# Mutations at the interface between a nanobody and Coemansia profilin

The starting design was a 119-residue nanobody (VHH) directed at profilin, an actin-binding protein, from Coemansia.

Target sequence: MSEDKSWQTYVDNNLVGSTYISEAAIYGIKGGLWAKSEHYDHEDDLFEAIKKGFSDSEFILATGLRVRGEKYMTLNADDQEMKFKCGGKGIICAKTVQAIIITFHTDEVQPGNANNALGVIADYLRSVGF

Starting nanobody: QVQLVESGGGLVQAGGSLRLSCGASGTDTNFNSTGWYRQASGKQRELVASINVLGGTDYADSVKGRFTISRDNAKNTVYLQMNSLKPEDTAVYYCKAKRLREGGSEAYWGQGTQVTVSS

Predicted starting complex, target first:
């Protein structure tokens, strides 16, 4: 039998394949990587910081993120979405019922397009209880 | 209870085309993805193509450019258009549908339909 690629297809086709997202990963809220794009190689520290940010917006608004030695400033954060910027590139995250999705975009795309690509998936997952 | 019914198989000459259909009926037919697998005599069942509810697709390398998977939500049906068929495409083709679960999915299979490509 072929391996189950249900979550991987969302990452590869619907996120990275949108062309607006350069790296992406889907995690369970309780931890555990469900799928990631080929070049997504971030330590668990990133996931834990983002998870904490969803539960404590004052923390993440004050601290931002440090990713691969670069400081990303928090643009906005609430219990379902967070956006970060480092120059023209950025990170957009969504929390659904059971998952946290982390996406990166480059300065070659408009952040609104990356946000829309993520939002389609996040809204769908929320609508079916994930 | 879910029932998957394949149709469209048959005998076709090499270079020809066939269109397979997979209809889902019964209760709770909200699948997150549907796809086609095939099993040639003496071989393992392999993925041919799949499509998720958001249009994301996955194709085996051996069929890229020749086969196209698509969905018709109004008919609750998934199609596999098979063009430029080769004798090595001969197999039983199975429809498989999946529901998401935490970190994975739960799968349901149809009964299969025979595709035979003659030289």
């Amino acid at each position: 039998m072929s391996e189950d690629k249900s979550w991987q297809t969302y990452v590869d086709n619907n996120l990275v394949g949108s062309t607006y997202i350069s790296e992406a990963a889907i995690y369970g809220i309780k931890g555990g990587l469900w799928a990631k794009s080929e070049h997504y190689d971030h330590e668990d520290d990133l996931f834990e910081a983002i998870k904490k940010g969803f539960s404590d917006s004052e923390f993440i608004l004050a601290t931002g993120l440090r990713v691969r030695g670069e400081k990303y400033m928090t643009l906005n954060a609430d219990d379902q979405e967070m956006k970060f910027k480092c120059g023209g590139k950025g990170i957009i995250c969504a929390k659904t019922v059971q998952a946290i999705i982390i996406t990166f975009h480059t300065d070659e795309v408009q952040p609104g397009n990356a946000n829309n690509a993520l939002g389609v998936i996040a809204d769908y997952l929320r609508s079916v209880g994930f | 209870q879910v029932q998957l019914v394949e149709s469209g198989g048959g005998l076709v000459q090499a270079g020809g085309s066939l269109r397979l259909s997979c209809g889902a009926s019964g209760t709770d037919t909200n699948f997150n993805s549907t796809g086609w697998y095939r099993q040639a005599s003496g071989k393992q069942r392999e993925l041919v193509a799949s499509i998720n509810v958001l249009g994301g697709t996955d194709y085996a390398d051996s069929v890229k450019g020749r086969f196209t998977i698509s969905r018709d939500n109004a008919k609750n049906t998934v199609y596999l258009q098979m063009n430029s068929l080769k004798p090595e495409d001969t197999a039983v083709y199975y429809c498989k549908a999946k529901r998401l679960r935490e970190g994975g999915s739960e799968a349901y299979w149809g009964q299969g339909t025979q595709v035979t490509v003659s030289s």

Residues are numbered sequentially along each chain, not by an antibody scheme. All structures and binding outcomes here were predicted, and none was checked by experiment.

The nanobody lay across the target's N-terminal and C-terminal helices. Its L54 (CDR2) and L100 (CDR3) covered a hydrophobic patch that included target W7, Y10, Y124 and F130. At the edges, nanobody D58 and K98 formed salt bridges with target K5 and D4, respectively. All mutations were in the nanobody, and each candidate was built from and compared with the current lead, initially this design.

## The hydrophobic patch

The first candidate, N32F + G56S, greatly decreased predicted affinity. N32 in CDR1 had hydrogen-bonded to target Y124, which a phenylalanine side chain cannot do, while G56 in CDR2 had only grazed the N-terminal helix. The candidate could not be placed reliably, and neither mutation could be blamed alone.

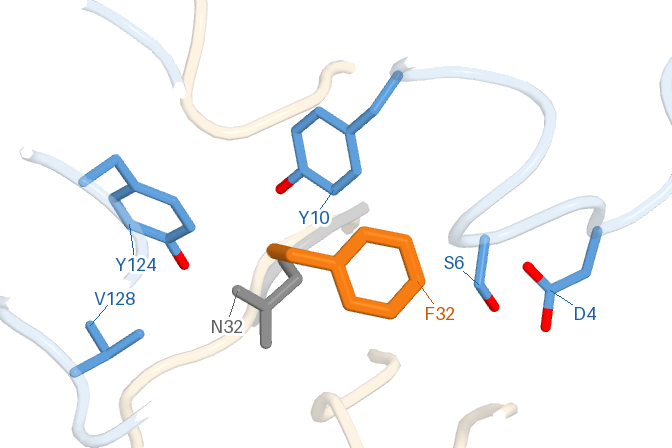
N32F near target Y10 and Y124, with the old side chain gray, the new one orange and target residues blue. Only one of the repeated predictions is pictured each time, with dashes for its possible hydrogen bonds; the text follows the consensus of the predictions, so the two can differ.

With L100V, the modelled interface deteriorated sharply. The leucine had rested against target W7, Y10 and F130, and no dependable binding mode emerged with valine. The shorter side chain probably could not reach far enough into this aromatic cluster.

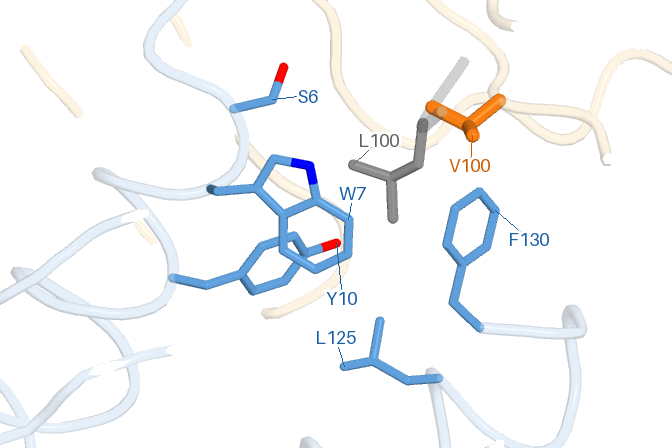
L100V laid onto the earlier design's pose, beside target W7, Y10 and F130.

L54I + G103Y made the modelled interaction much weaker. L54 had nestled among target Y10, V120, I121 and Y124, and G103 in CDR3 had skimmed W7 and W34. Either the altered branching of isoleucine or the bulk of tyrosine might have disturbed the fit, but the candidate's position was too uncertain to tell.

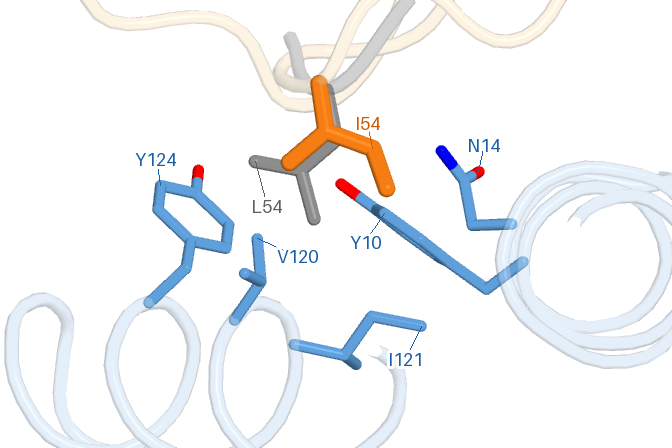
L54I laid onto the earlier design's pose, among target Y10, V120, I121 and Y124.

## The polar side of the N-terminal helix

Predicted affinity decreased with D58K. This CDR2 mutation replaced the acidic partner of target K5 with another positive charge. Loss of the salt bridge was a plausible cause, although the model gave no trustworthy arrangement in which to check it.

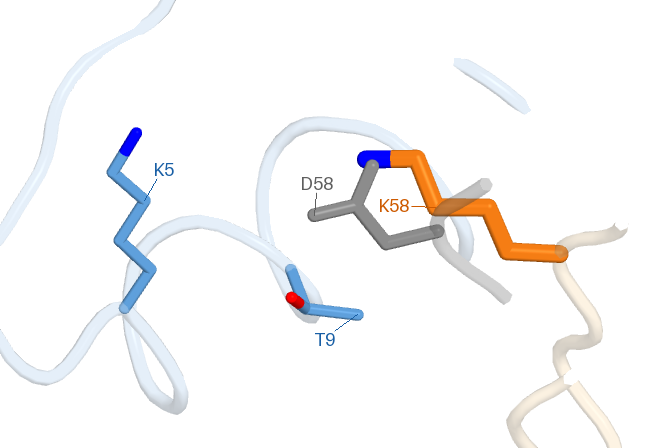
D58K near target K5 and T9.

G55N + K98E greatly improved the modelled interface and became the current lead. Position 55 in CDR2 only brushed target N14, before and after. In CDR3, position 98 exchanged its salt bridge with target D4 for a hydrogen bond to target S6, which nanobody S105 stopped bonding to. A carboxylate suits a serine hydroxyl, but these contacts hardly explained so large a gain, and the mutations were not tested separately.

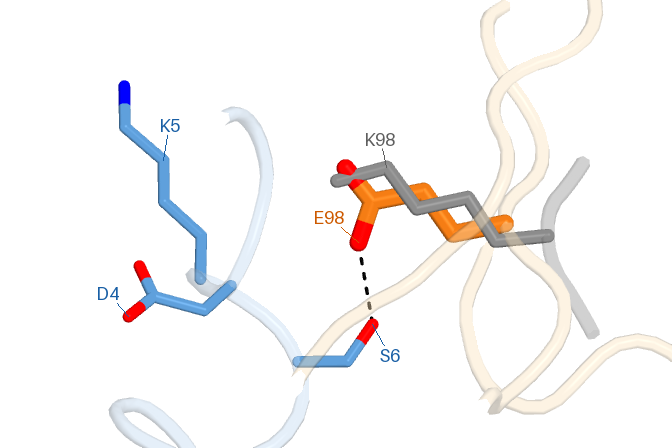
K98E beside target D4, K5 and S6.

The modelled interaction got weaker with G56N. Where glycine had made only glancing contact, asparagine leaned against target N13 and hydrogen-bonded to it. However, the backbones of nanobody L54 and T57 lost their hydrogen bonds to target N14 and N13, respectively, suggesting that the new side chain had displaced the loop.

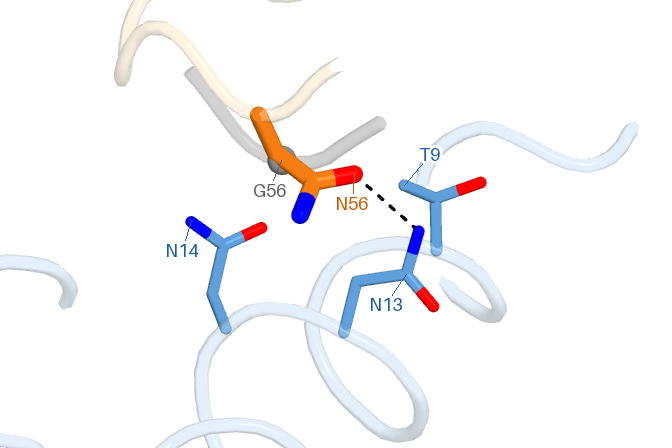
G56N near target T9, N13 and N14.

## Around target Y10 and Y124

V53S brought a large increase in predicted affinity and was carried forward. The CDR2 valine had simply lain against target Y124, whereas serine kept that contact and hydrogen-bonded to both Y10 and Y124. A small hydroxyl side chain appeared well matched to the polar tips of these tyrosines. Nearby, nanobody N52 gained a hydrogen bond to target T9. Nanobody N32 traded its side-chain contacts with target S6 and Y10 for a bond to Y124 and another from its own backbone to Y10.

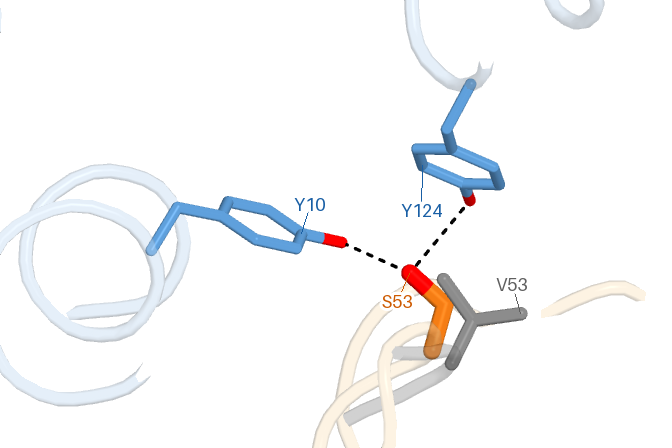
V53S beside target Y10 and Y124.

E98V + L100Y caused a steep fall in predicted affinity. E98 had hydrogen-bonded to the side chain and backbone of target S6, despite lying near the like-charged D4, and L100 had contacted S6, W7, Y10 and F130. Valine could not supply those bonds, and tyrosine may have brought a hydroxyl into a nonpolar site. The model settled on no credible complex, leaving each mutation's share unknown.

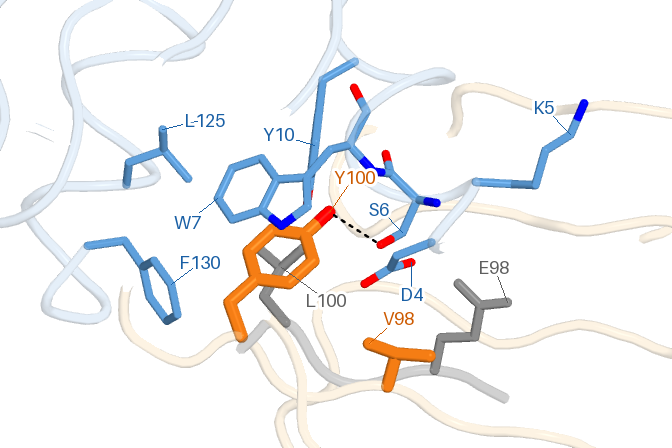
E98V + L100Y near target D4, S6, W7, Y10 and F130.

The modelled interface deteriorated with N32D + S53V. D32 preserved the hydrogen bonds that asparagine had made to target Y10 and Y124, but V53 could only rest against those tyrosines. Nanobody L54 also lost side-chain contact with target N14, and D58 lost the hydrogen bond it by then made to N13. The result agreed with the earlier benefit of serine, though the added charge at position 32 might have contributed.

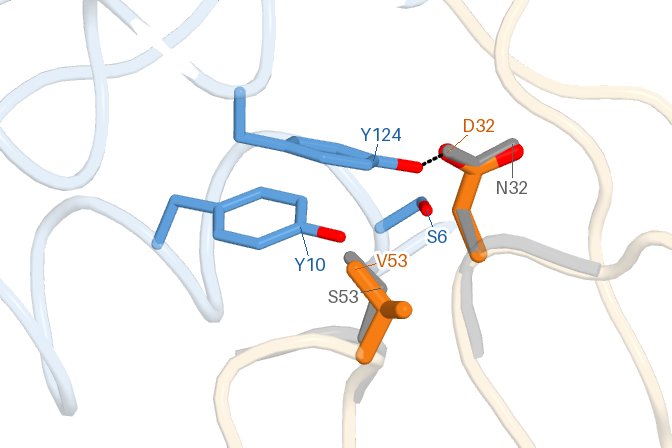
N32D + S53V beside target S6, Y10 and Y124.

## CDR3 beside target W7 and W34

For D58W + G103E, the modelled interaction was far weaker. Tryptophan gave up the hydrogen bond from position 58 to target N13 and found no lasting partner. Glutamate at 103 lay against target W34, which glycine had only skimmed, but this added contact did not rescue the combination.

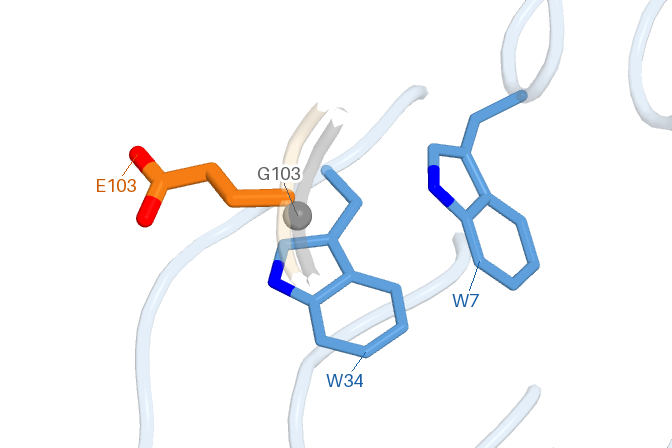
G103E near target W7 and W34.

L100F + E102Y left predicted affinity essentially unchanged, and the current lead was retained. F100 kept target W7, Y10 and F130, left S6, and reached Y124 and L125. Y102 replaced the glutamate's salt bridge to target K30 with a bond to that residue's backbone, and touched G28 and Q98 as well as W34. Nanobody N52 and D58 gained contacts with target T9, but E98 lost a hydrogen bond to target S6, and the backbone of nanobody R101 lost its bond to W7. The gains and losses may have cancelled.

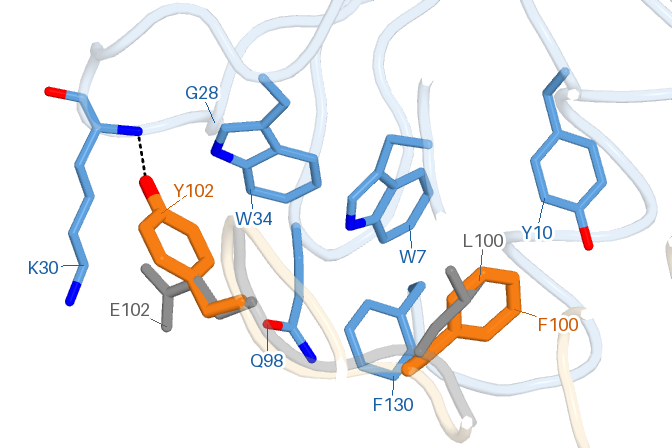
L100F + E102Y among target W7, Y10, K30, W34 and F130.

G103V sharply lowered predicted affinity. Valine made no persistent contact with the target, and the decline came despite new hydrogen bonds from the nanobody's E102 backbone to target W34 and from its S105 to target S6. The contacts did not account for the loss.

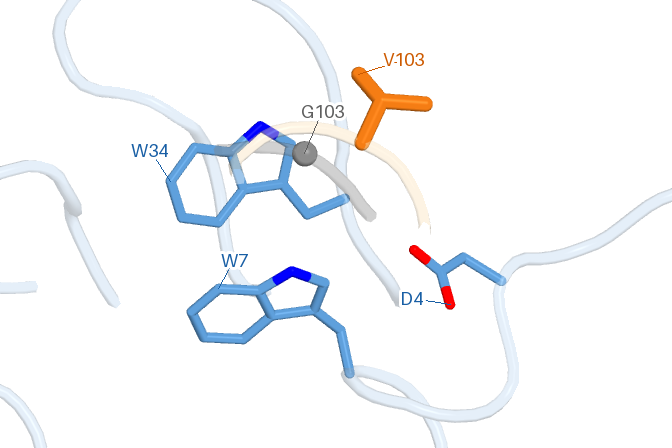
G103V near target D4, W7 and W34.

With G103L, the modelled interface deteriorated severely. Leucine also failed to engage the target steadily, although nanobody N52 gained contact with target T9. Every replacement of G103 had accompanied a large decline, and valine and leucine caused one on their own. The loop may therefore have needed a backbone shape or close approach available only to glycine.

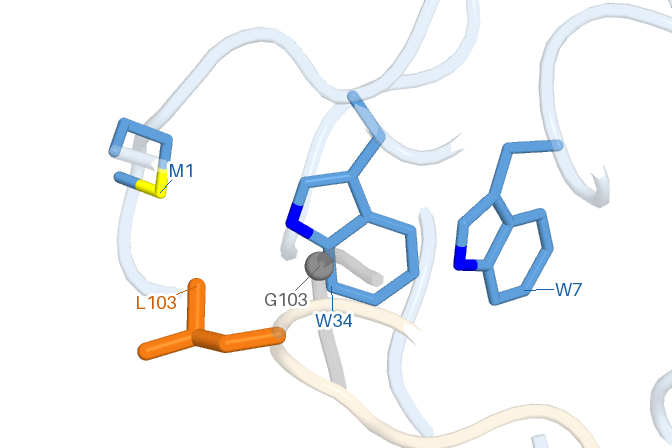
G103L near target M1, W7 and W34.

## Along target K5 to N14

S33Y strengthened the modelled interaction and became the current lead. The CDR1 serine had scarcely reached target S6, whereas tyrosine lay along K5, S6 and T9, and nanobody E98 gained contacts with target D4 and K5. The broader coverage of the helix apparently outweighed the loss of nanobody N32's backbone bond to target Y10, L54's contact with target V120 and L100's with target S6.

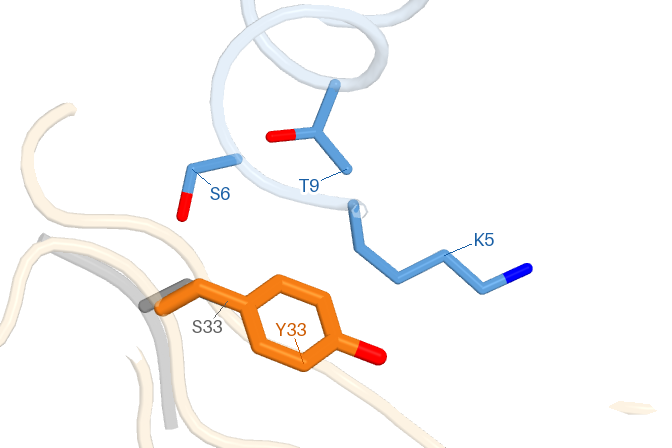
S33Y beside target K5, S6 and T9.

G56A made no appreciable difference to predicted affinity and was not adopted. The methyl group touched target N13, while nanobody L54 lost its backbone hydrogen bond to target N14 and D58 lost its bond to N13. As with asparagine, a side chain here seemed to gain contact at its neighbors' expense, though in this case the exchange was about even.

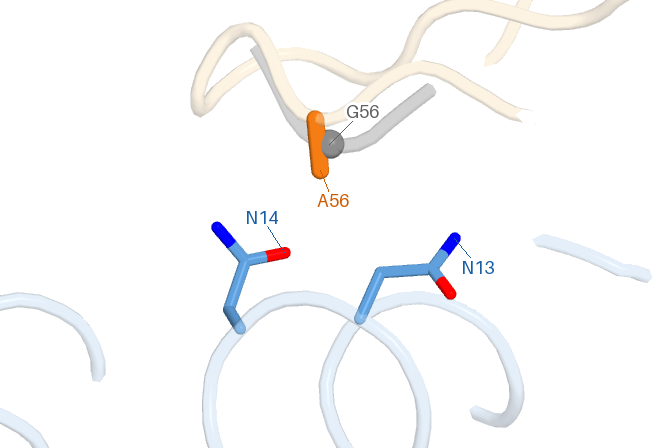
G56A near target N13 and N14.

## The resulting interface

The best design overall carried S33Y + V53S + G55N + K98E. Its interface was modelled with confidence, and its predicted affinity was far higher than that of the starting nanobody.

Final nanobody: QVQLVESGGGLVQAGGSLRLSCGASGTDTNFNYTGWYRQASGKQRELVASINSLNGTDYADSVKGRFTISRDNAKNTVYLQMNSLKPEDTAVYYCKAERLREGGSEAYWGQGTQVTVSS

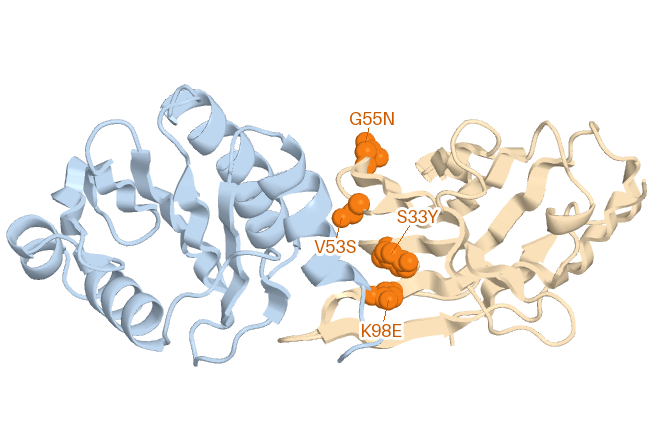
The whole final complex, with the target pale blue, the nanobody pale orange and the side chains that differ from the start shown as orange spheres.

The predictions favor a binder that covers this profilin's aromatic patch with well-fitting hydrophobic side chains and meets its rim with hydrogen bonds. Leucine at nanobody position 100 suited target W7, Y10 and F130, and phenylalanine was tolerated there alongside E102Y. Leucine at 54 covered target Y10, I121 and Y124, though it was never varied alone. The target's tyrosines favored serine at 53, supported by asparagine at 32, and its N-terminal helix favored tyrosine at 33. Glutamate at 98 bonded to target K5 and S6, but its benefit was seen only together with asparagine at 55.

The predictions argue against shortening nanobody L100 to valine, placing lysine at 58 and, above all, replacing G103. Position 56 tolerated alanine but not asparagine. Added contacts were not enough in themselves, particularly where they cost the backbone hydrogen bonds that held CDR2 and CDR3 against the target's N-terminal helix.